The target is a DUF2442 domain-containing protein from Pseudomonas viridiflava.

Target sequence: MDSITEQDIAKAEGRMNERLKTGPYAVEAHYDRRVSRIIIVLNSGVELAIPPGSVEGLSDVRPDQLDNIEVSPSGLGLHFPELDADLYVPALLEGVLGSHSWMARQLGTKGGA

Starting nanobody, numbered sequentially along the chain: EVQVVESGGGLVQPGGSLRLSCAASGFSFGFEDIKLGWYRQAPGNQHERVAIIGFGGTTKYPDSVKGRFTISRDNAKNTGYLQMNSLKSEDTAVYYCAAKDFFLGGRTYWGQGTQVTVSS

All structures and effects on binding described here are computed predictions that have not been tested by experiment.

The first variant changes the binder's phenylalanine 55 to leucine, in CDR2, and is predicted to be deleterious relative to the starting design, which serves as the reference until a variant improves on it. Phe55 lies across target Glu70, Val71, Ser72, Pro73 and His79, whereas the leucine variant cannot be placed reliably. Leucine is also hydrophobic, so the breadth of the flat ring probably matters.

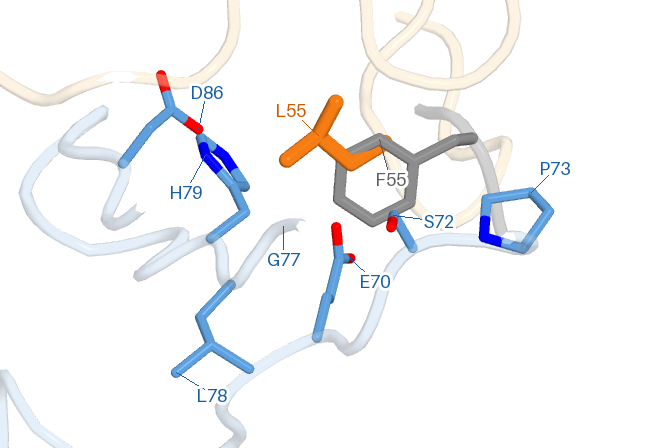
Phenylalanine 55 to leucine, with the old side chain in gray, the new one in orange and target residues, including Glu70, Pro73 and His79, in blue. Here and below, any dashes link polar atoms that lie close in one sampled model; some don't hold up in repeat predictions, and the text doesn't count them.

Combining phenylalanine 29 to asparagine with phenylalanine 55 to asparagine is predicted to be strongly deleterious. In the reference, Phe29 of CDR1 rests against target Tyr88. Small polar amides would poorly replace the packing of either ring, and no dependable complex emerges, although their effects cannot be separated.

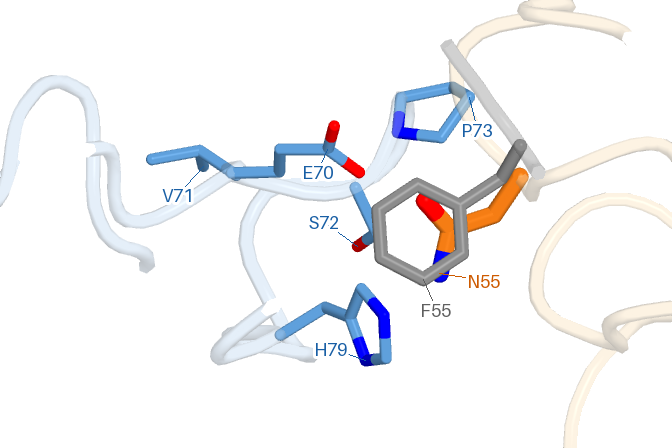
Phenylalanine 55 to asparagine, beside target Glu70 to Pro73 and His79.

A deleterious effect is predicted for lysine 35 to threonine, phenylalanine 55 to tryptophan and phenylalanine 103 to serine together. Lys35 of CDR1 contacts target His79 and forms a salt bridge with Asp86, while Phe103 of CDR3 meets target Tyr88. All three CDRs change and the new binding mode is uncertain, so no single substitution can be blamed.

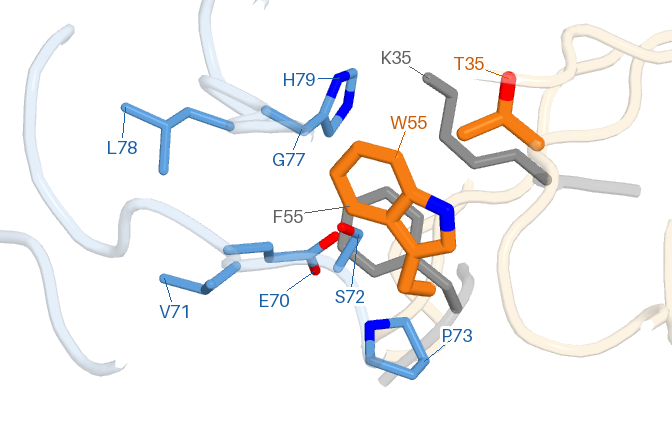
Phenylalanine 55 to tryptophan and lysine 35 to threonine, near target Glu70, Pro73 and His79.

On its own, phenylalanine 102 to proline is predicted to be deleterious. This CDR3 ring covers target Leu76, Gly77, Asp86 and Tyr88. Proline offers less surface and constrains the backbone, either of which could explain why the variant finds no well-defined position.

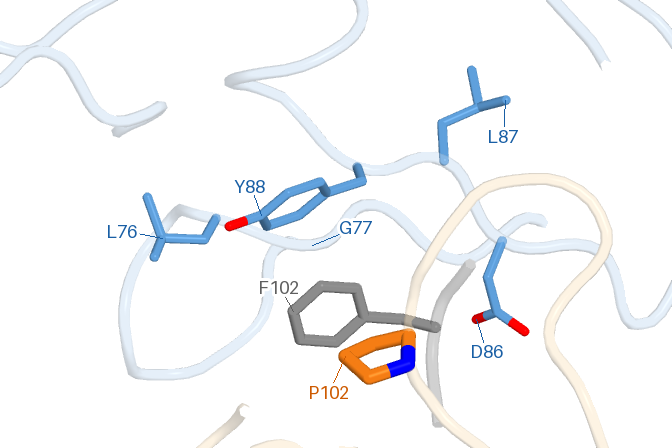
Phenylalanine 102 to proline, with target Leu76, Gly77, Asp86 and Tyr88.

Phenylalanine 55 to arginine, paired with phenylalanine 102 to lysine, is predicted to be strongly deleterious. Flexible, charged side chains replace the rings that lay against target His79 and Tyr88, respectively. The complex is no longer modeled with confidence, plausibly because burying these charges is costly.

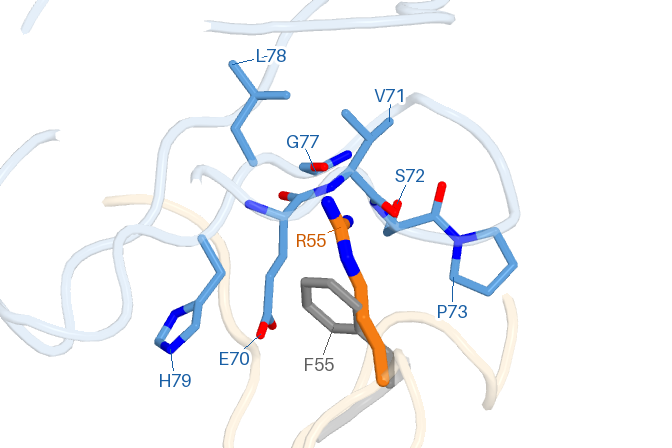
Phenylalanine 55 to arginine, overlaid on the reference pose near target Glu70, Pro73 and His79.

For aspartate 33 to arginine, the predicted effect is strongly deleterious. Asp33 of CDR1 hydrogen bonds to target Ser72 and Ser74, including the Ser74 backbone. A short carboxylate is well suited to accepting such bonds, whereas arginine is a long, positively charged donor. This mismatch probably accounts for the lack of a convincing complex.

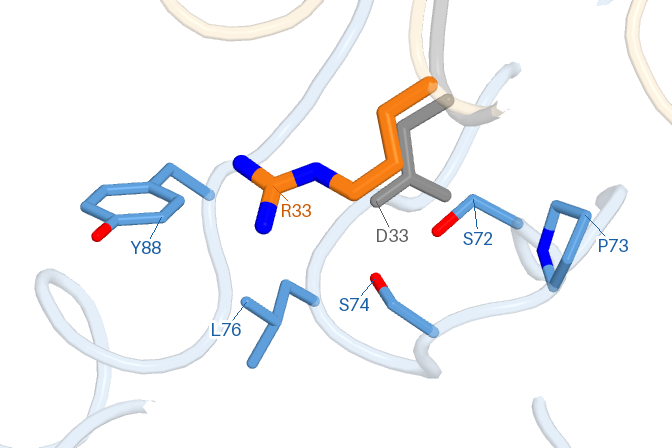
Aspartate 33 to arginine, superposed on the reference pose beside target Ser72, Pro73 and Ser74.

Taken alone, lysine 35 to threonine is predicted to be beneficial. Thr35 keeps the contact with target His79 but gives up the salt bridge to Asp86. Elsewhere, binder Phe55 gains a backbone hydrogen bond to target Glu70 and packing against Leu78, binder Ser28 bonds to target Glu13, and binder Phe102 loses contact with Asp86. The shorter side chain may let neighboring loops settle more favorably. The earlier triple variant containing Thr35 therefore probably suffered from its other substitutions. This variant becomes the reference.

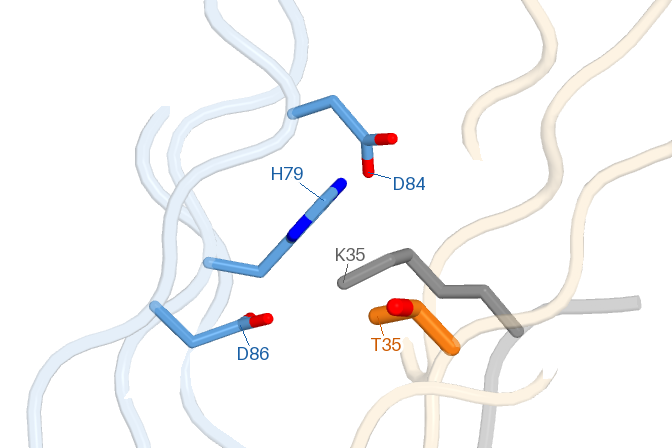
Lysine 35 to threonine, with target His79, Asp84 and Asp86.

In the Thr35 background, phenylalanine 102 to proline is again predicted to be deleterious. Pro102 touches target Gly77 and Asp86 but loses the ring's contacts with Leu76 and Tyr88, suggesting that reaching these hydrophobic side chains is part of what Phe102 contributes.

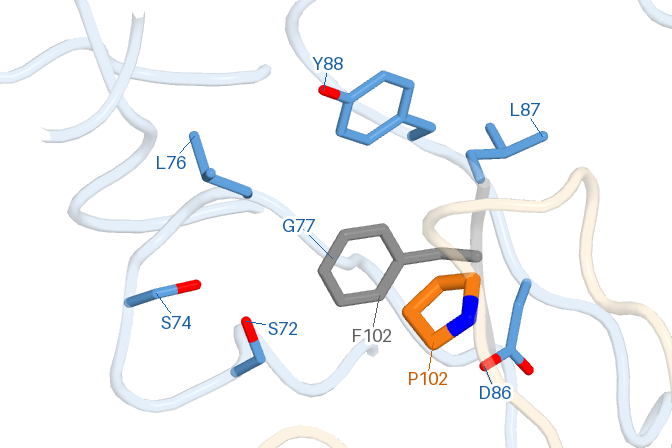
Phenylalanine 102 to proline, among target Leu76, Gly77, Asp86 and Tyr88.

Phenylalanine 29 to arginine with threonine 58 to glutamate is predicted to be strongly deleterious. Binder Phe29 now lies against target Leu76 and Tyr88, while Thr58 of CDR2 hydrogen bonds to target Glu70 and touches Pro81. The variant has no reliable placement. Lost aromatic packing and repulsion between the new glutamate and Glu70 are both plausible causes.

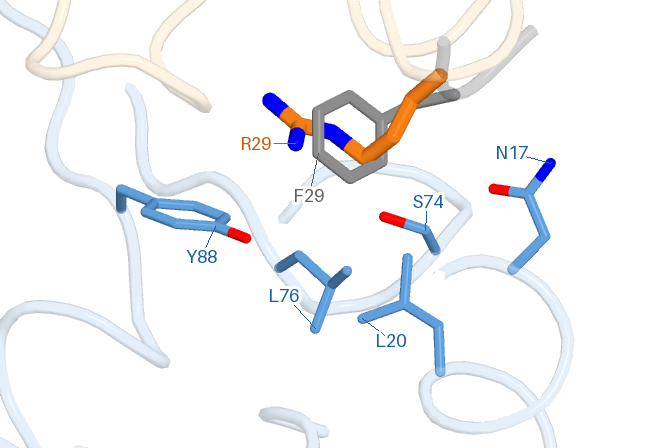
Phenylalanine 29 to arginine, near target Asn17, Leu76 and Tyr88.

When aspartate 33 to proline accompanies phenylalanine 102 to tyrosine, the result is predicted to be strongly deleterious. Proline cannot reproduce the carboxylate's bonds to target Ser72 and Ser74, and tyrosine adds a hydroxyl to the ring beside target Leu76, Gly77 and Tyr88. Either could disrupt the interface, whose new geometry is unresolved.

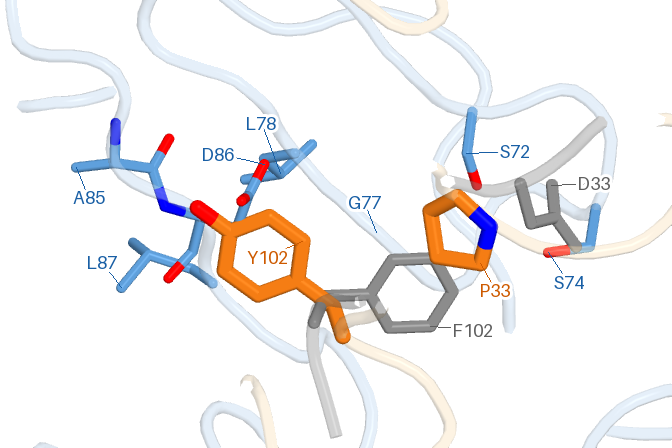
Phenylalanine 102 to tyrosine and aspartate 33 to proline, overlaid on the reference pose with target Ser72, Ser74, Gly77 and Asp86.

A variant carrying aspartate 33 to arginine, threonine 35 to isoleucine and lysine 60 to asparagine is predicted to be strongly deleterious. It alters the residues facing the target serines and His79, removes the salt bridge from CDR2 Lys60 to target Glu82, and yields no trustworthy complex. Arg33 was highly damaging alone, so little can be inferred about its companions.

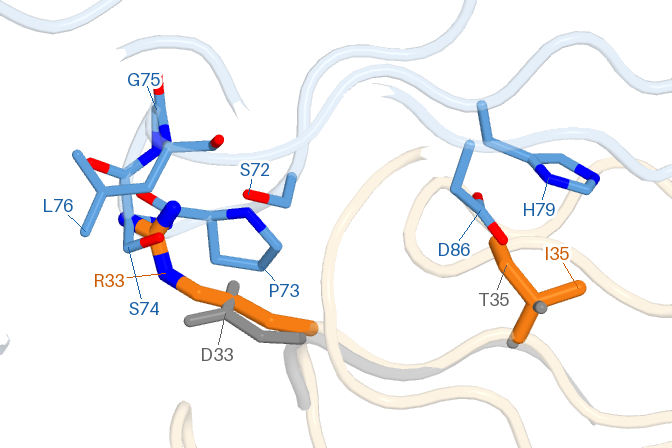
Aspartate 33 to arginine and threonine 35 to isoleucine, placed on the reference pose near target Ser72, Ser74 and His79.

The single substitution threonine 35 to tyrosine is predicted to be strongly deleterious. Threonine fits against target His79, but with tyrosine the binder has no clear docking position. Since threonine also outperforms lysine, space here appears limited.

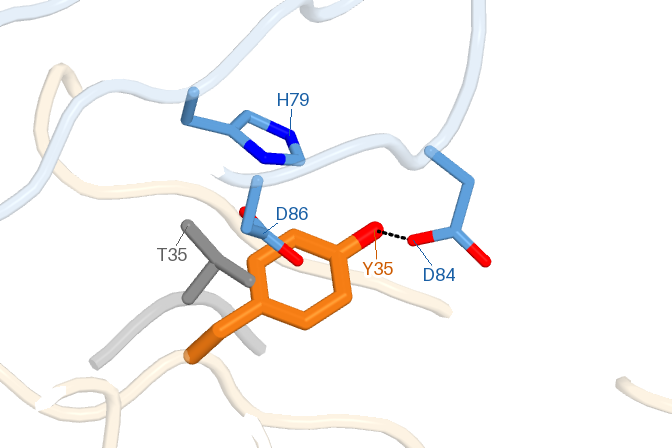
Threonine 35 to tyrosine, with target His79, Asp84 and Asp86.

Together, phenylalanine 29 to tyrosine, glycine 54 to serine and glycine 56 to asparagine are predicted to be deleterious. Tyr29 preserves the contacts with target Leu76 and Tyr88. In CDR2, Ser54 gains a hydrogen bond to target Glu70 and Asn56 rests against it, but the backbone bonds from binder residues 55, 56 and 57 to that glutamate disappear. The bond from binder Ser28 to target Glu13 is also lost. The new side-chain bond may not compensate for the backbone's lost hold.

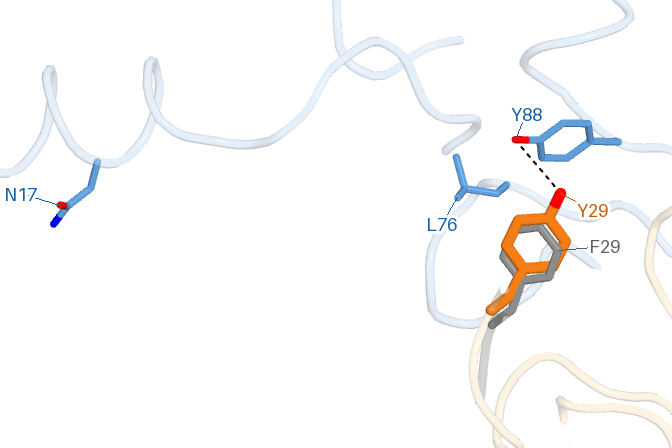
Phenylalanine 29 to tyrosine, beside target Asn17, Leu76 and Tyr88.

Applied to the Thr35 reference, phenylalanine 55 to leucine is predicted to be strongly deleterious. Here the ring spans target Glu70 to Ser72 in a loop and Gly77 to His79 in a strand. Leucine again gives no credible complex, supporting the inference that bridging these segments takes a broad side chain.

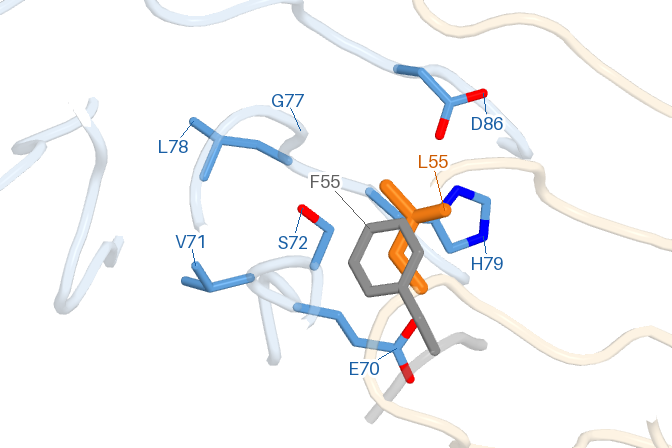
Phenylalanine 55 to leucine, with target Glu70 to Ser72 and Gly77 to His79.

The combination of glutamate 32 to asparagine, threonine 58 to serine and phenylalanine 103 to leucine is predicted to be beneficial. Asn32 of CDR1 only grazes target Pro73, against which the glutamate packed. Ser58 retains the hydrogen bonds to target Glu70 and the contact with Pro81, so threonine's methyl group seems dispensable. Leu103 meets target Asn17 instead of Glu13 and Tyr88, and binder Ser28 loses its bond to Glu13. These contacts do not explain the gain, but all three substitutions enter the reference.

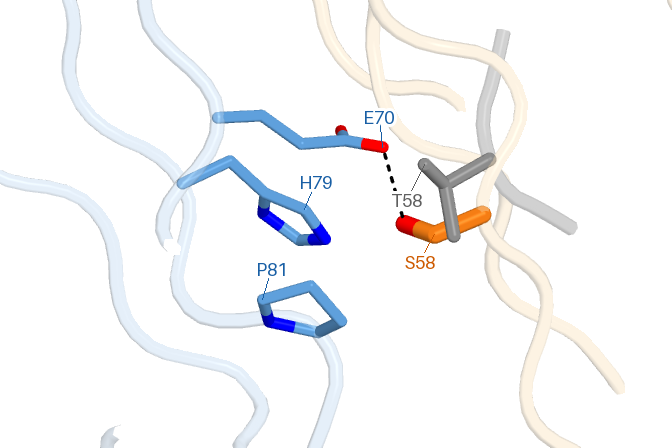
Threonine 58 to serine, near target Glu70, His79 and Pro81.

Introducing phenylalanine 55 to leucine, phenylalanine 102 to isoleucine and leucine 103 to glutamine is predicted to be strongly deleterious. The rings against target His79 and Tyr88 become aliphatic, the residue touching target Asn17 becomes polar, and the binding mode is left undetermined. Given its earlier effects, Leu55 could account for much of the loss.

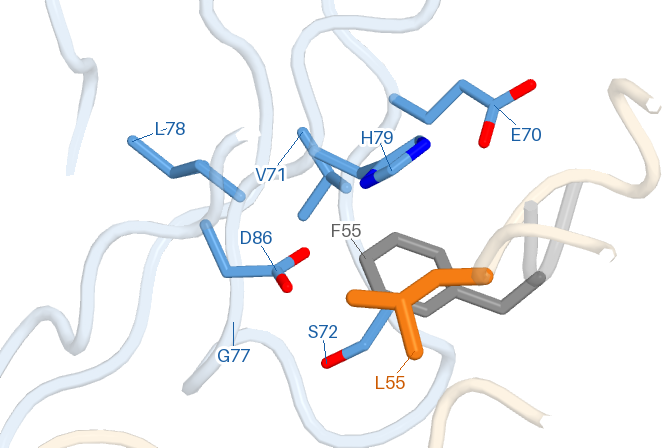
Phenylalanine 55 to leucine, beside target Glu70, Ser72, Leu78 and His79.

For glycine 56 to tyrosine, the predicted effect is beneficial. Glycine offered a backbone hydrogen bond to target Glu70, whereas tyrosine lies against Glu70 and Val71 and bonds to the Val71 backbone. Binder Ile52 gains contact with target His79, binder Phe55 exchanges target Leu78 for Pro73, and binder Ser58 loses its backbone bond to Glu70. The added aromatic surface and new hydrogen bond apparently outweigh the losses, and Tyr56 is carried forward.

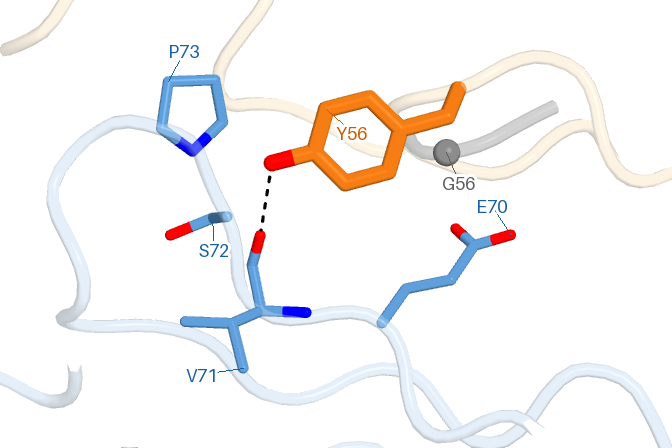
Glycine 56 to tyrosine, with target Glu70, Val71, Ser72 and Pro73.

Asparagine 32 to aspartate, phenylalanine 55 to tryptophan and leucine 103 to serine are jointly predicted to be deleterious. Residue 32 remains at the edge of target Pro73. Trp55 keeps the ring's packing and adds target Leu78, but loses the backbone bond to Glu70, while binder Thr35 parts from target His79. Leu103, which contacts target Leu20 in this reference, gives way to a serine that merely brushes Leu76. The larger ring may shift the interface, although lost packing at position 103 could also be responsible.

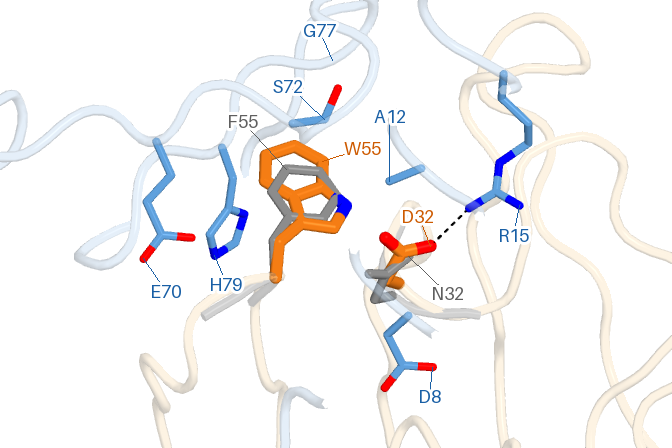
Phenylalanine 55 to tryptophan and asparagine 32 to aspartate, with the reference binder overlaid on the new pose and target residues including Arg15, Glu70 and His79.

Serine 28 to threonine together with leucine 104 to serine is predicted to be beneficial. Residue 28 makes no persistent target contact in either form. In CDR3, Leu104 touched target Met16 and formed a backbone hydrogen bond to Tyr88, whereas Ser104 has no stable partner. Binder Thr35 gains a hydrogen bond to target Asp86, so the benefit may be indirect, and it cannot be assigned to either substitution. Both are retained.

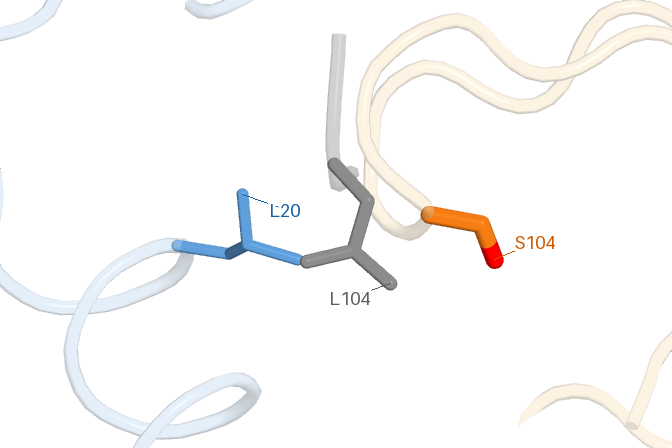
Leucine 104 to serine, near target Leu20, with the earlier binder superposed on the new pose.

This variant is the best design overall, and its accumulated substitutions are predicted to be strongly beneficial relative to the start. It carries Thr28, Asn32, Thr35, Tyr56, Ser58, Leu103 and Ser104.

Final sequence: EVQVVESGGGLVQPGGSLRLSCAASGFTFGFNDITLGWYRQAPGNQHERVAIIGFYGSTKYPDSVKGRFTISRDNAKNTGYLQMNSLKSEDTAVYYCAAKDFLSGGRTYWGQGTQVTVSS

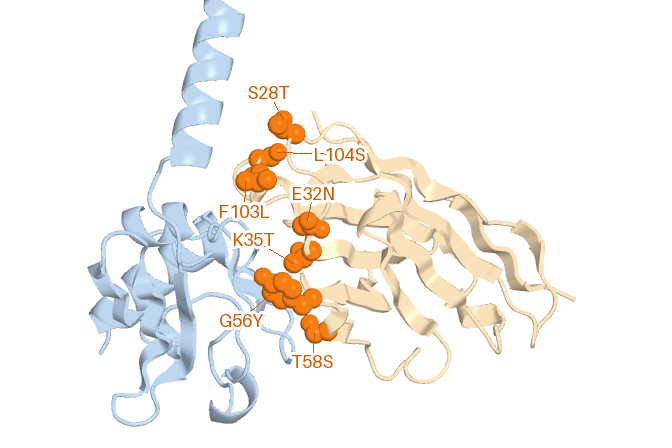
The final complex, with the target in pale blue, the binder in pale orange and side chains that differ from the start as orange spheres.

Against this target, the predictions favor aromatic side chains over the loop and strands between Glu70 and Tyr88. Binder Phe55 spans target Glu70 to Pro73, Gly77 and His79, binder Tyr56 extends that packing and bonds to the target's Val71 backbone, and binder Phe102 covers target Leu76, Gly77, Asp86 and Tyr88. Around these rings, the favored design has short polar residues: Asp33 for target Ser72 and Ser74, Thr35 for target His79 and Asp86, and Ser58 for target Glu70. Binder Arg49, in the framework, forms a salt bridge with target Asp84, and binder Lys60 and Lys100 meet target Glu82 and Asp86, respectively, though no variant isolates their contributions.

The predictions argue most directly against leucine at binder position 55, proline at 102, arginine at 33 and long or bulky side chains at 35, even one that supplies a salt bridge. Tryptophan at 55, glutamate at 58 and polar or charged replacements for the rings at 29, 55 and 102 also appear unfavorable, although that evidence comes only from combined substitutions.